The target is a CDI immunity protein domain-containing protein from Bacillales: MDNEIYYVKDTQEKVKNMEAYYNTLGYGYFLEALNEFKNGKGFGIGYTSCYFATECTPNDEEYFGDTGVNFTTTPPVTGTEVHSIVDYKVFFEYLLKIAQEYLSIFPEDKLIVEGDLAQIKKRLGIEIRK
The starting binder is a nanobody, with each chain numbered straight through as shown: QVQLVESGGGSVQPGGSLRLSCVVSGYTLSKLNPGWFRQVPGKGLEWVSGIDNFIGATYYADSVKGRFTISQDNAKNTVYLQMNSLKPEDTAMYYCAARPVVSRPRYSEDYWGKGTQVTVSS

Modelled complex:
Amino acid sequence: MDNEIYYVKDTQEKVKNMEAYYNTLGYGYFLEALNEFKNGKGFGIGYTSCYFATECTPNDEEYFGDTGVNFTTTPPVTGTEVHSIVDYKVFFEYLLKIAQEYLSIFPEDKLIVEGDLAQIKKRLGIEIRK
Amino acid sequence: QVQLVESGGGSVQPGGSLRLSCVVSGYTLSKLNPGWFRQVPGKGLEWVSGIDNFIGATYYADSVKGRFTISQDNAKNTVYLQMNSLKPEDTAMYYCAARPVVSRPRYSEDYWGKGTQVTVSS
Repeated sequence: MDNEIYYVKDTQEKVKNMEAYYNTLGYGYFLEALNEFKNGKGFGIGYTSCYFATECTPNDEEYFGDTGVNFTTTPPVTGTEVHSIVDYKVFFEYLLKIAQEYLSIFPEDKLIVEGDLAQIKKRLGIEIRK
Repeated sequence: QVQLVESGGGSVQPGGSLRLSCVVSGYTLSKLNPGWFRQVPGKGLEWVSGIDNFIGATYYADSVKGRFTISQDNAKNTVYLQMNSLKPEDTAMYYCAARPVVSRPRYSEDYWGKGTQVTVSS
């Protein structure tokens, strides 16, 4: 499977694919994914995954530049490998939304989640209005 | 060490049936998403069928729907492909492959068997 990759161009479709990733992740794997994100590493579940631009070099087949987060879905869920690349701000803003939803159900994890989010924000160099 | 070993290939007339097996060792099958791929010499790999062990779903390429059935036996750590109503165009090397259900992109790799030949001819 060294065949074609479809790169999503439509912004709404990219967001939907990012949402599908988190829906598959559920609450059961959220903390594990968050921990990998704070270490600059992606996380995959089933046929969906994400990874950071900093995990690739220009010689990698799947290289997509120096910045951003690539949300991937592979066959058989899709007909071909599908890549949805979002910038760090879009990634982090959605992550905050999911974290709020998570903490509404699991408030006992507040310190861990907020700590990991702070480290992710710092690692990605994101300036977000409080 | 993870190994995937296919068996059950062979020659059959059009309309016949074969059952492929893939024995997995070194990894618990229920924590993998296994599948079958095939390749005609000089052509690219074609995905045939797969199991998503995270959600419990099975998938088939359009070219095999209704004729092939994928299944697994967790006690034997084995994946199967029942191939019915075989056609000459099903002739290929069939590979078992598997991906961990939980993966670390860029650090996890898919596992592949060495393949078993299926030949459908008169």

Every structure and every binding outcome below is computed, taken from how a prediction model judges the modelled interface, and none is measured.

## Ser103 and Tyr107

What happens if the starting design, our first parent, takes S103D and Y107F together? Both residues sit in the binder's CDR3. Ser103 pairs backbone to backbone with the target's Gly44, and Tyr107 rests against the target's Lys41.

The mutant scores below the parent, which stays. The model settles on no reliable placement, so there are no new contacts to read. Perhaps Asp103 suffers from putting a charge beside an uncharged stretch of the target, but the two mutations cannot be separated.

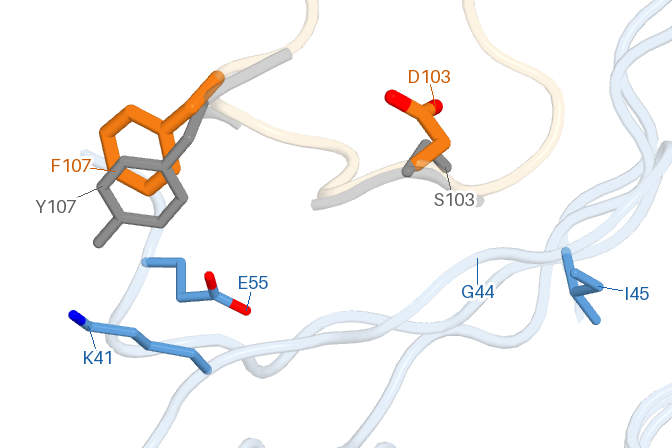
S103D and Y107F, with the old side chains in gray, the new ones in orange and the target's Lys41, Gly44, Ile45 and Glu55 in blue. In every panel, a dashed line is a polar contact in that particular model; the text counts only contacts that most of the models share.

## Asn33, Asp52 and Arg99

Can three loops change at once? The mutations are N33F in CDR1, D52E in CDR2 and R99Y in CDR3. In the parent, Asn33 and Asp52 both lie against the target's Tyr47, while Arg99 hydrogen-bonds to its Thr74.

Computed binding goes down, and the parent is kept. With no trustworthy pose for the mutant, the contacts cannot say which of the three is responsible.

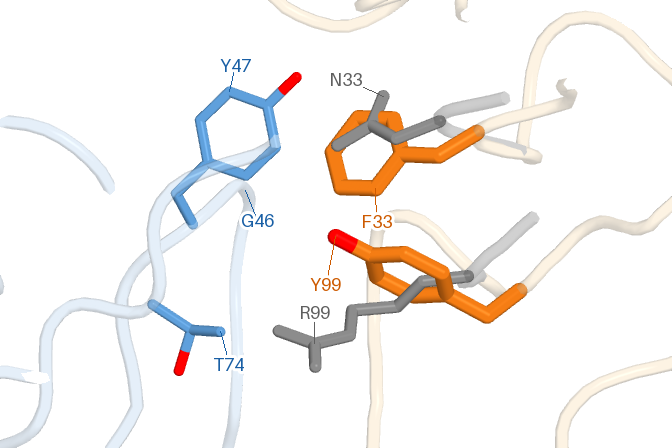
N33F and R99Y, drawn with the target's Gly46, Tyr47 and Thr74.

## Tyr59, Val101 and Arg106

Now try Y59D in CDR2 with V101G and R106L in CDR3. Which contacts are at stake? Tyr59 covers the target's Pro76. Val101 makes a backbone pairing with Gly46. Arg106 lies along Tyr51, Glu55 and Cys56 and forms salt bridges with Asp60 and Glu62.

This mutant is a far poorer predicted binder, so the parent stands. Its pose is again unreliable. One plausible contributor is Asp59, which swaps an aromatic ring for a charge next to a proline, though the other two mutations may matter as much.

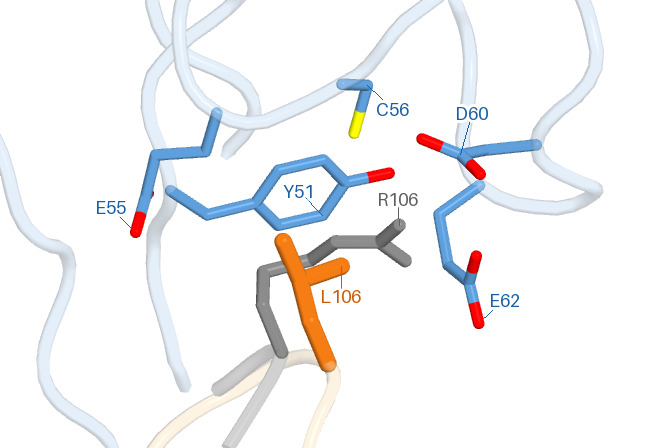
R106L, drawn with the target's Tyr51, Glu55, Cys56, Asp60 and Glu62.

## Tyr107 alone

How much can one residue at the end of CDR3 matter if it touches only the target's Lys41? Y107G removes its side chain entirely.

The mutant scores far below the parent, which remains in place. No dependable pose emerges. Glycine is the most flexible residue, so the loop itself may be loosened, a cost that a list of contacts would not show.

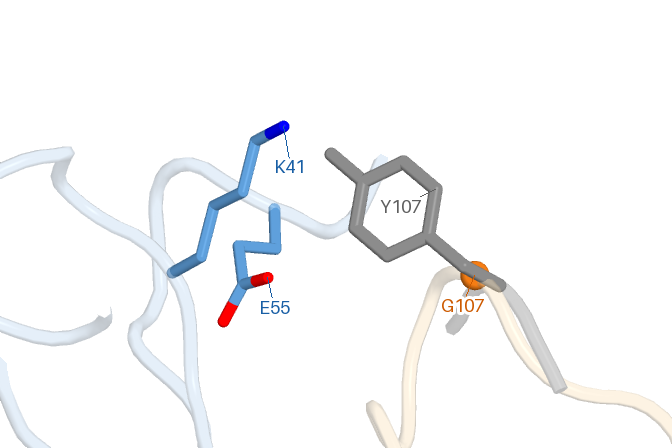
Y107G, drawn with the target's Lys41 and Glu55.

## Arg106 and Tyr107

Suppose the positive charge is kept: R106K, together with Y107F. Arg106 has its salt bridges to the target's Asp60 and Glu62 and its packing on Tyr51, Glu55 and Cys56; Tyr107 has Lys41. Are such conservative changes harmless?

The model says no: predicted binding falls and the parent is retained. The placement is too uncertain to show why, and nothing here tells the two mutations apart.

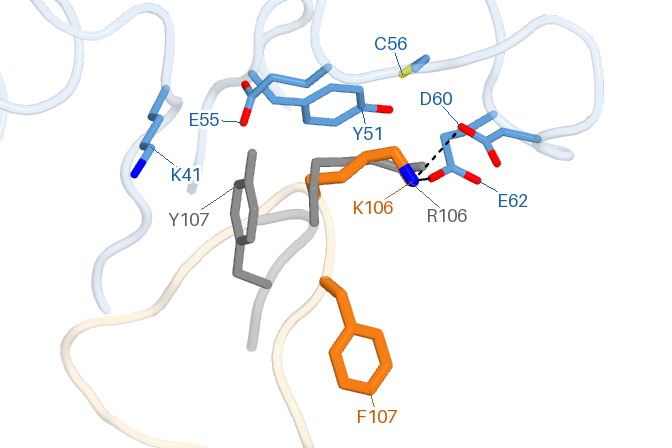
R106K and Y107F, drawn with the target's Lys41, Tyr51, Glu55, Cys56, Asp60 and Glu62.

## Asn33, Arg99 and Arg104

What if N33A and R99Y are joined by R104N? Asn33 touches the target's Tyr47 and Arg99 bonds to Thr74. Arg104, in CDR3, forms salt bridges with the helix residues Glu32 and Glu36 and also packs on Phe43.

Computed binding drops a long way, and the parent is unchanged. There is no confident structure to inspect. Asn104 is short and neutral where the target offers two negative charges, which probably hurts, but it is one change among three.

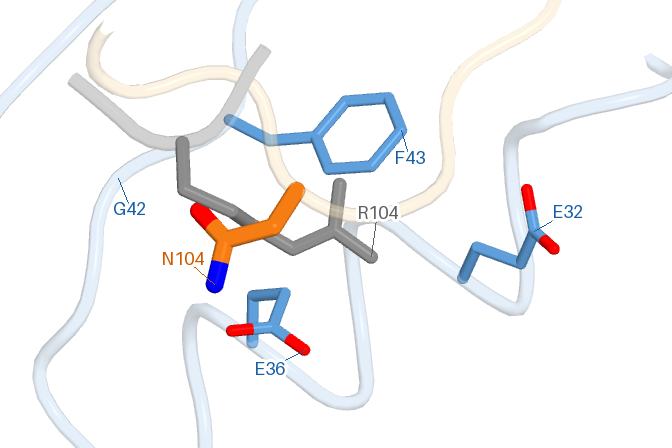
R104N, drawn with the target's Glu32, Glu36, Gly42 and Phe43.

## Ile51, Arg104 and Arg106

Can the charged end of CDR3 be rebuilt? Take R104Y and R106E, plus I51F in CDR2. Ile51 gives a backbone hydrogen bond to the target's Tyr47; the two arginines hold the acidic contacts already described.

The mutant comes out level with the parent, which is therefore kept. Tyr104 hydrogen-bonds to Glu32 and still packs on Glu36 and Phe43. Glu106 turns to Lys41 in a new salt bridge, while Phe51 has only slight contact with Tyr47. The new polar contacts may offset the lost ones.

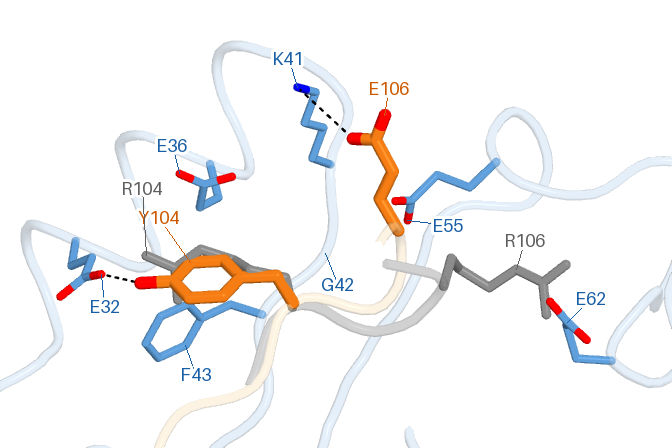
R104Y and R106E, drawn with the target's Glu32, Glu36, Lys41, Gly42, Phe43, Glu55 and Glu62.

## Asn33 alone

Asn33 has changed only in company so far. What does N33L do by itself, at a CDR1 position that sits against the target's Tyr47?

It is a far better predicted binder, and N33L is carried forward in a new parent. Leu33 packs on both Gly46 and Tyr47. The backbone bond from Ile51 to Tyr47 and the Arg99 bond to Thr74 both disappear, so neither seems indispensable. A likely reason for the gain is that a nonpolar side chain suits this patch better than a polar amide.

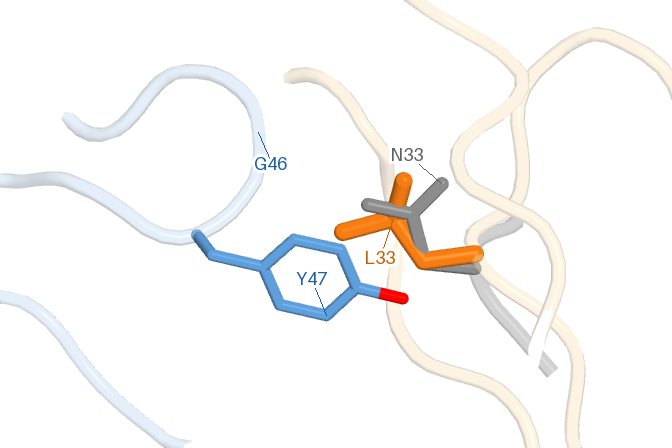
N33L, drawn with the target's Gly46 and Tyr47.

## Arg104 and Pro105

Is lysine as good as arginine at 104, and can 105 hold a ring? The mutations are R104K and P105F. In the new parent, Arg104 bridges to the target's Glu36 with Lys41 uncomfortably near, and Pro105 nestles among Gly42, Phe43, Gly44, Ser49 and Tyr51.

The mutant scores below the parent, so neither is adopted. Lys104 does well enough, packing on Glu32, Glu36 and Phe43 with a salt bridge to Glu32. Phe105, however, keeps no steady contact. The bulkier ring may simply not fit where proline did.

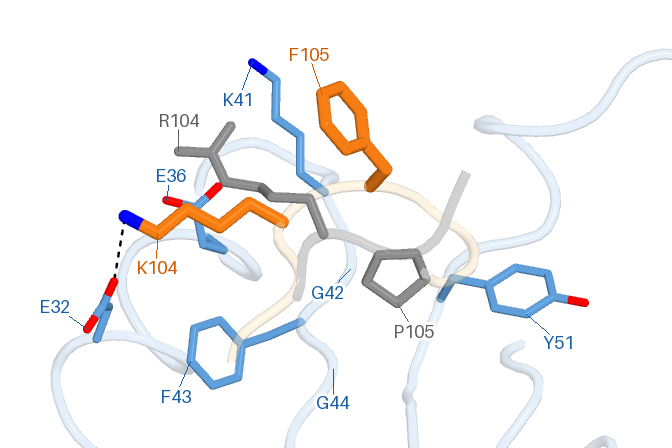
R104K and P105F, drawn with the target's Glu32, Glu36, Lys41, Gly42, Phe43, Gly44 and Tyr51.

## Phe54, Ser103 and Arg106

Would a greasier center make up for lost charge? F54V trims a CDR2 ring that touches the target's Thr24, Tyr29 and Ile45. S103F enlarges a residue that contributes only its backbone bond to Gly44. R106A gives up the salt bridges to Asp60 and Glu62.

Computed binding goes up, and all three mutations enter the parent. Val54 keeps Thr24 and Ile45. Phe103 retains the backbone pairing and adds packing on Gly44, Ile45 and Ser49, while Ala106 hardly meets Glu62. The added nonpolar contact at 103 may help outweigh the lost charge pairs, but the three are not tested apart.

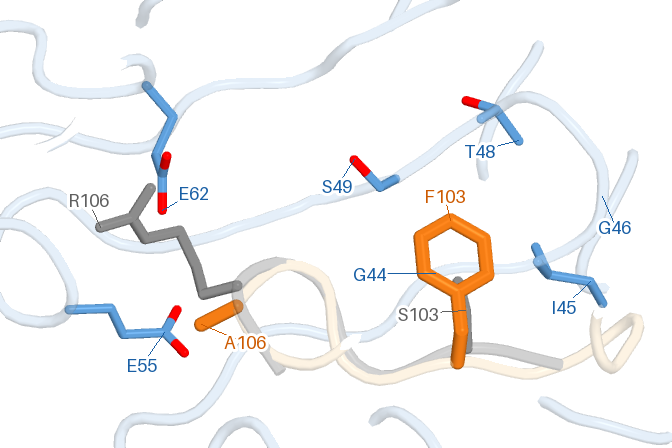
F54V, S103F and R106A are made together; S103F and R106A are drawn here with the target's Gly44, Ile45, Gly46, Thr48, Ser49, Glu55 and Glu62.

## Tyr59 alone

Tyr59 now lies on the target's Pro76 and Val77. Does Y59E, a lone swap of ring for charge, hold that ground?

It is a poorer predicted binder, and the parent keeps its tyrosine. Glu59 only grazes Pro76, and Asp52 loses its contact with Tyr47. A charged side chain probably gains little beside a proline and a valine.

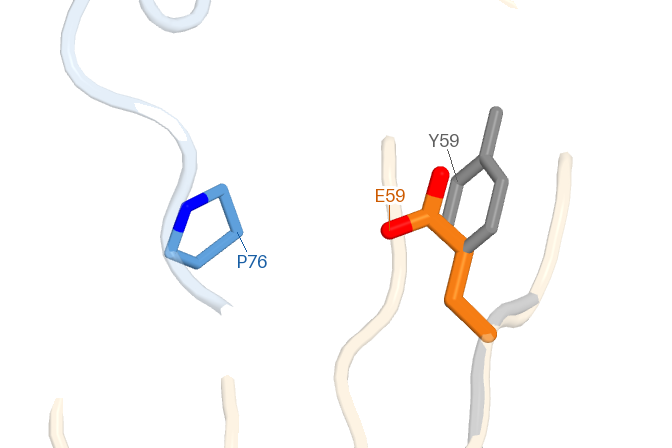
Y59E, with the old binder laid onto the new pose and the target's Pro76 drawn.

## Val54 and Phe103

What if V54L restores some bulk in CDR2 while F103R replaces the CDR3 ring with a long, charged chain? Val54 touches the target's Thr24 and Ile45; Phe103 covers Gly44, Ile45 and Ser49.

The mutant scores above the parent and replaces it, with both mutations kept. The whole pose shifts. Leu54 packs on Ile45. Arg103 keeps the backbone pairing with Gly44, and its side chain hydrogen-bonds to the backbone of Gly46 and Thr48 and to Ser49. Arg104 now bridges to Glu32 and leaves Lys41. Arg103's added hydrogen bonds are a reasonable explanation, though V54L and the shift share the result.

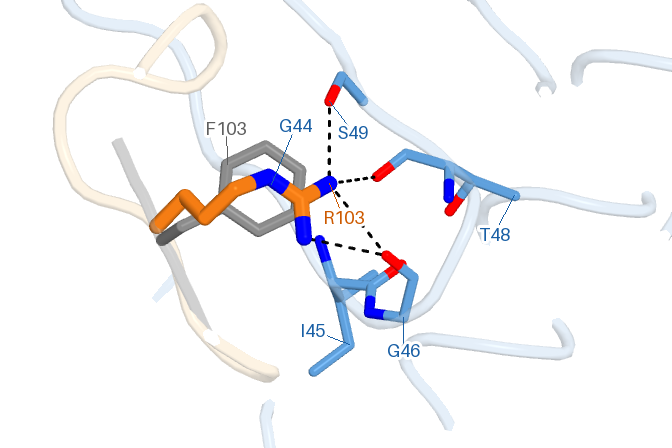
F103R, drawn with the target's Gly44, Ile45, Gly46, Thr48 and Ser49.

## Arg103 and Ala106

Can the arginine move along the loop? R103F and A106R put the ring back at 103 and the charge back at 106. Arg103 has the hydrogen bonds just described, while Ala106 packs on the target's Gly42, Phe43 and Tyr51 and makes a backbone bond to Ser49.

Predicted binding is lower, and the parent survives. Phe103 regains Ile45, and Arg106 recovers a salt bridge to Asp60. But Arg104 leaves Glu32 and Glu36 and ends up near Lys41, where like charges repel, a likely part of the cost.

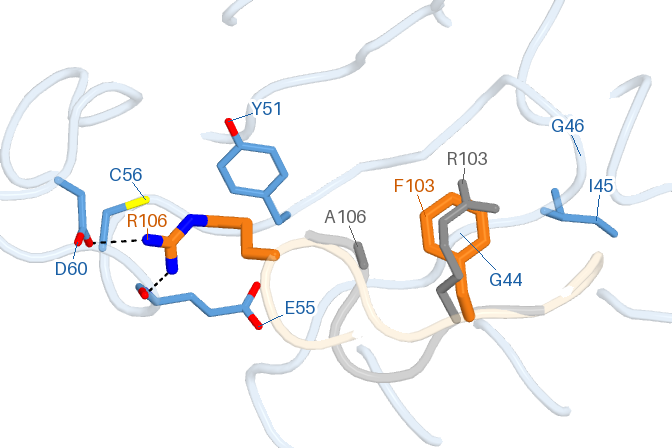
R103F and A106R, drawn with the target's Gly44, Ile45, Gly46, Tyr51, Glu55, Cys56 and Asp60.

## Ala57, Arg103 and Ala106

Repeat that pair and add A57G, in CDR2. Can a residue that touches nothing on the target make a difference?

This mutant scores far below the parent, a heavier loss than the pair shows without A57G, and the parent remains. Arg106 bridges to both Asp60 and Glu62, yet Arg104 again loses its glutamates. Gly57 makes no contact either, so added flexibility in CDR2 is one possible reason for the extra loss.

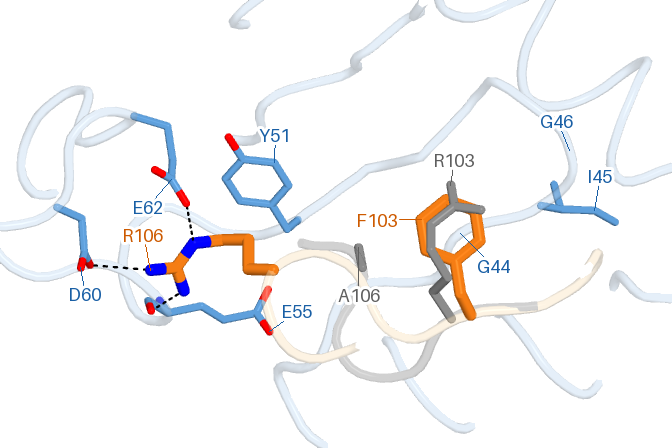
R103F and A106R in the mutant that also carries A57G, drawn with the target's Gly44, Ile45, Gly46, Tyr51, Glu55, Asp60 and Glu62.

## Tyr107 once more

In the present parent, Tyr107 packs on the target's Tyr51, Glu55 and Glu62. Does Y107V throw that away?

The contacts go, yet the mutant is about equal to the parent, which stays. Val107 meets nothing steadily, and Arg104 loses its bridge to Glu36, while the framework residue Leu45 picks up the target's Met1. The ring's contacts thus appear to be worth little overall.

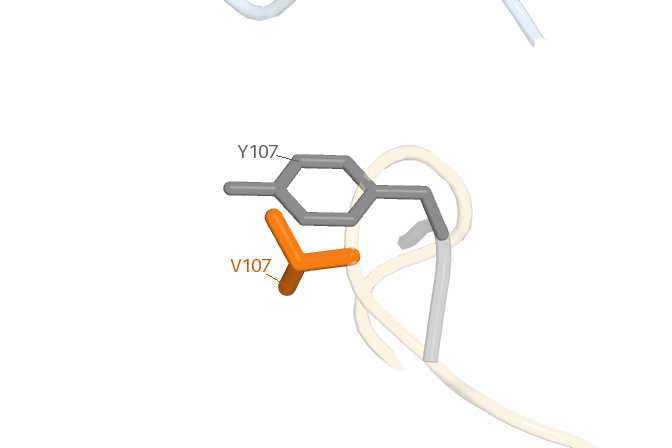
Y107V, with the old binder laid onto the new pose and no target residue close enough to be drawn.

## Leu33, Leu54 and Val101

Last question: can a large ring at 101 pay for two lost leucines? The mutations are L33T, L54T and V101Y. Leu33 packs on the target's Gly46 and Tyr47, Leu54 on Ile45, and Val101 pairs by backbone with Gly46.

Computed binding falls steeply, and the parent holds. Tyr101 keeps the pairing and gains Tyr29, Ile45 and Gly46. Thr33 retains only Tyr47, and Thr54 touches nothing. Losing nonpolar surface at 33 and 54 probably outweighs the new ring, though the three changes come together.

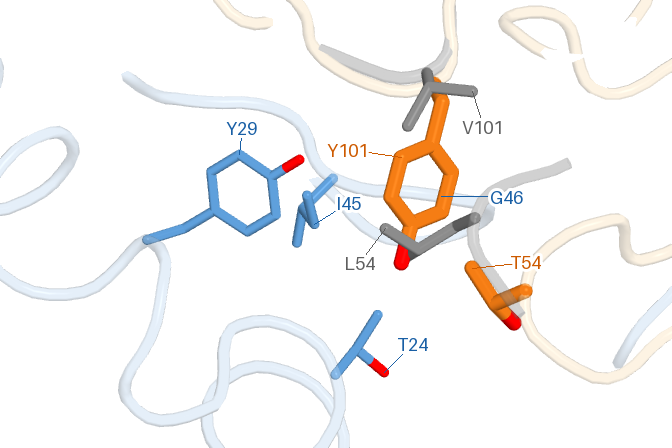
L54T and V101Y, drawn with the target's Thr24, Tyr29, Ile45 and Gly46.

## What this target wants from a binder

The overall best is the parent that survives that last mutant. It differs from the start by N33L, F54L, S103R and R106A, and is a far better predicted binder: QVQLVESGGGSVQPGGSLRLSCVVSGYTLSKLLPGWFRQVPGKGLEWVSGIDNLIGATYYADSVKGRFTISQDNAKNTVYLQMNSLKPEDTAMYYCAARPVVRRPAYSEDYWGKGTQVTVSS

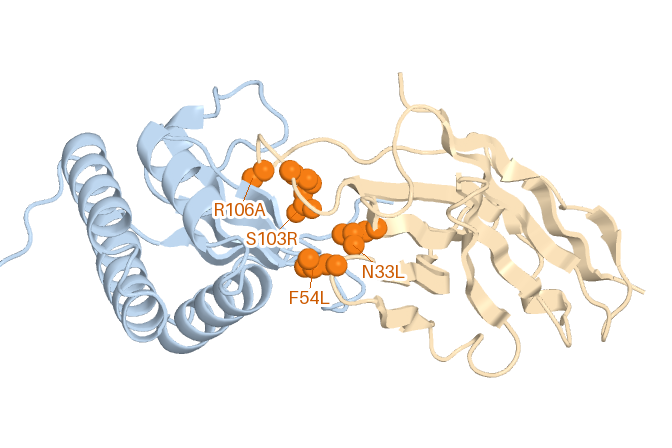
The whole final complex, target in pale blue and binder in pale orange, with the side chains that differ from the start as orange spheres.

The predictions favor a CDR3 that runs along the target's strand, with backbone pairings from 101 to Gly46 and from 103 to Gly44. Position 33 wants a mid-sized nonpolar side chain against Gly46 and Tyr47; leucine there is the clearest single gain. Position 54 seems to want a nonpolar one too, facing Ile45. Tyr59 should stay aromatic beside Pro76, since glutamate alone weakens the prediction.

At 103, a long side chain that can hydrogen-bond looks best, although phenylalanine also appears in an improved design. At 104, arginine suits Glu32 and Glu36, and asparagine is a poor prospect. Proline at 105 looks worth keeping. Position 106 does not need its original arginine: alanine serves in the best design. Position 107 tolerates valine but not, in the earlier parent, glycine.

What to avoid, then? Acidic side chains at 59, probably glycine in the loops, and any change that draws Arg104 away from the glutamates toward Lys41. Where mutations came together, these remain leanings, not rules.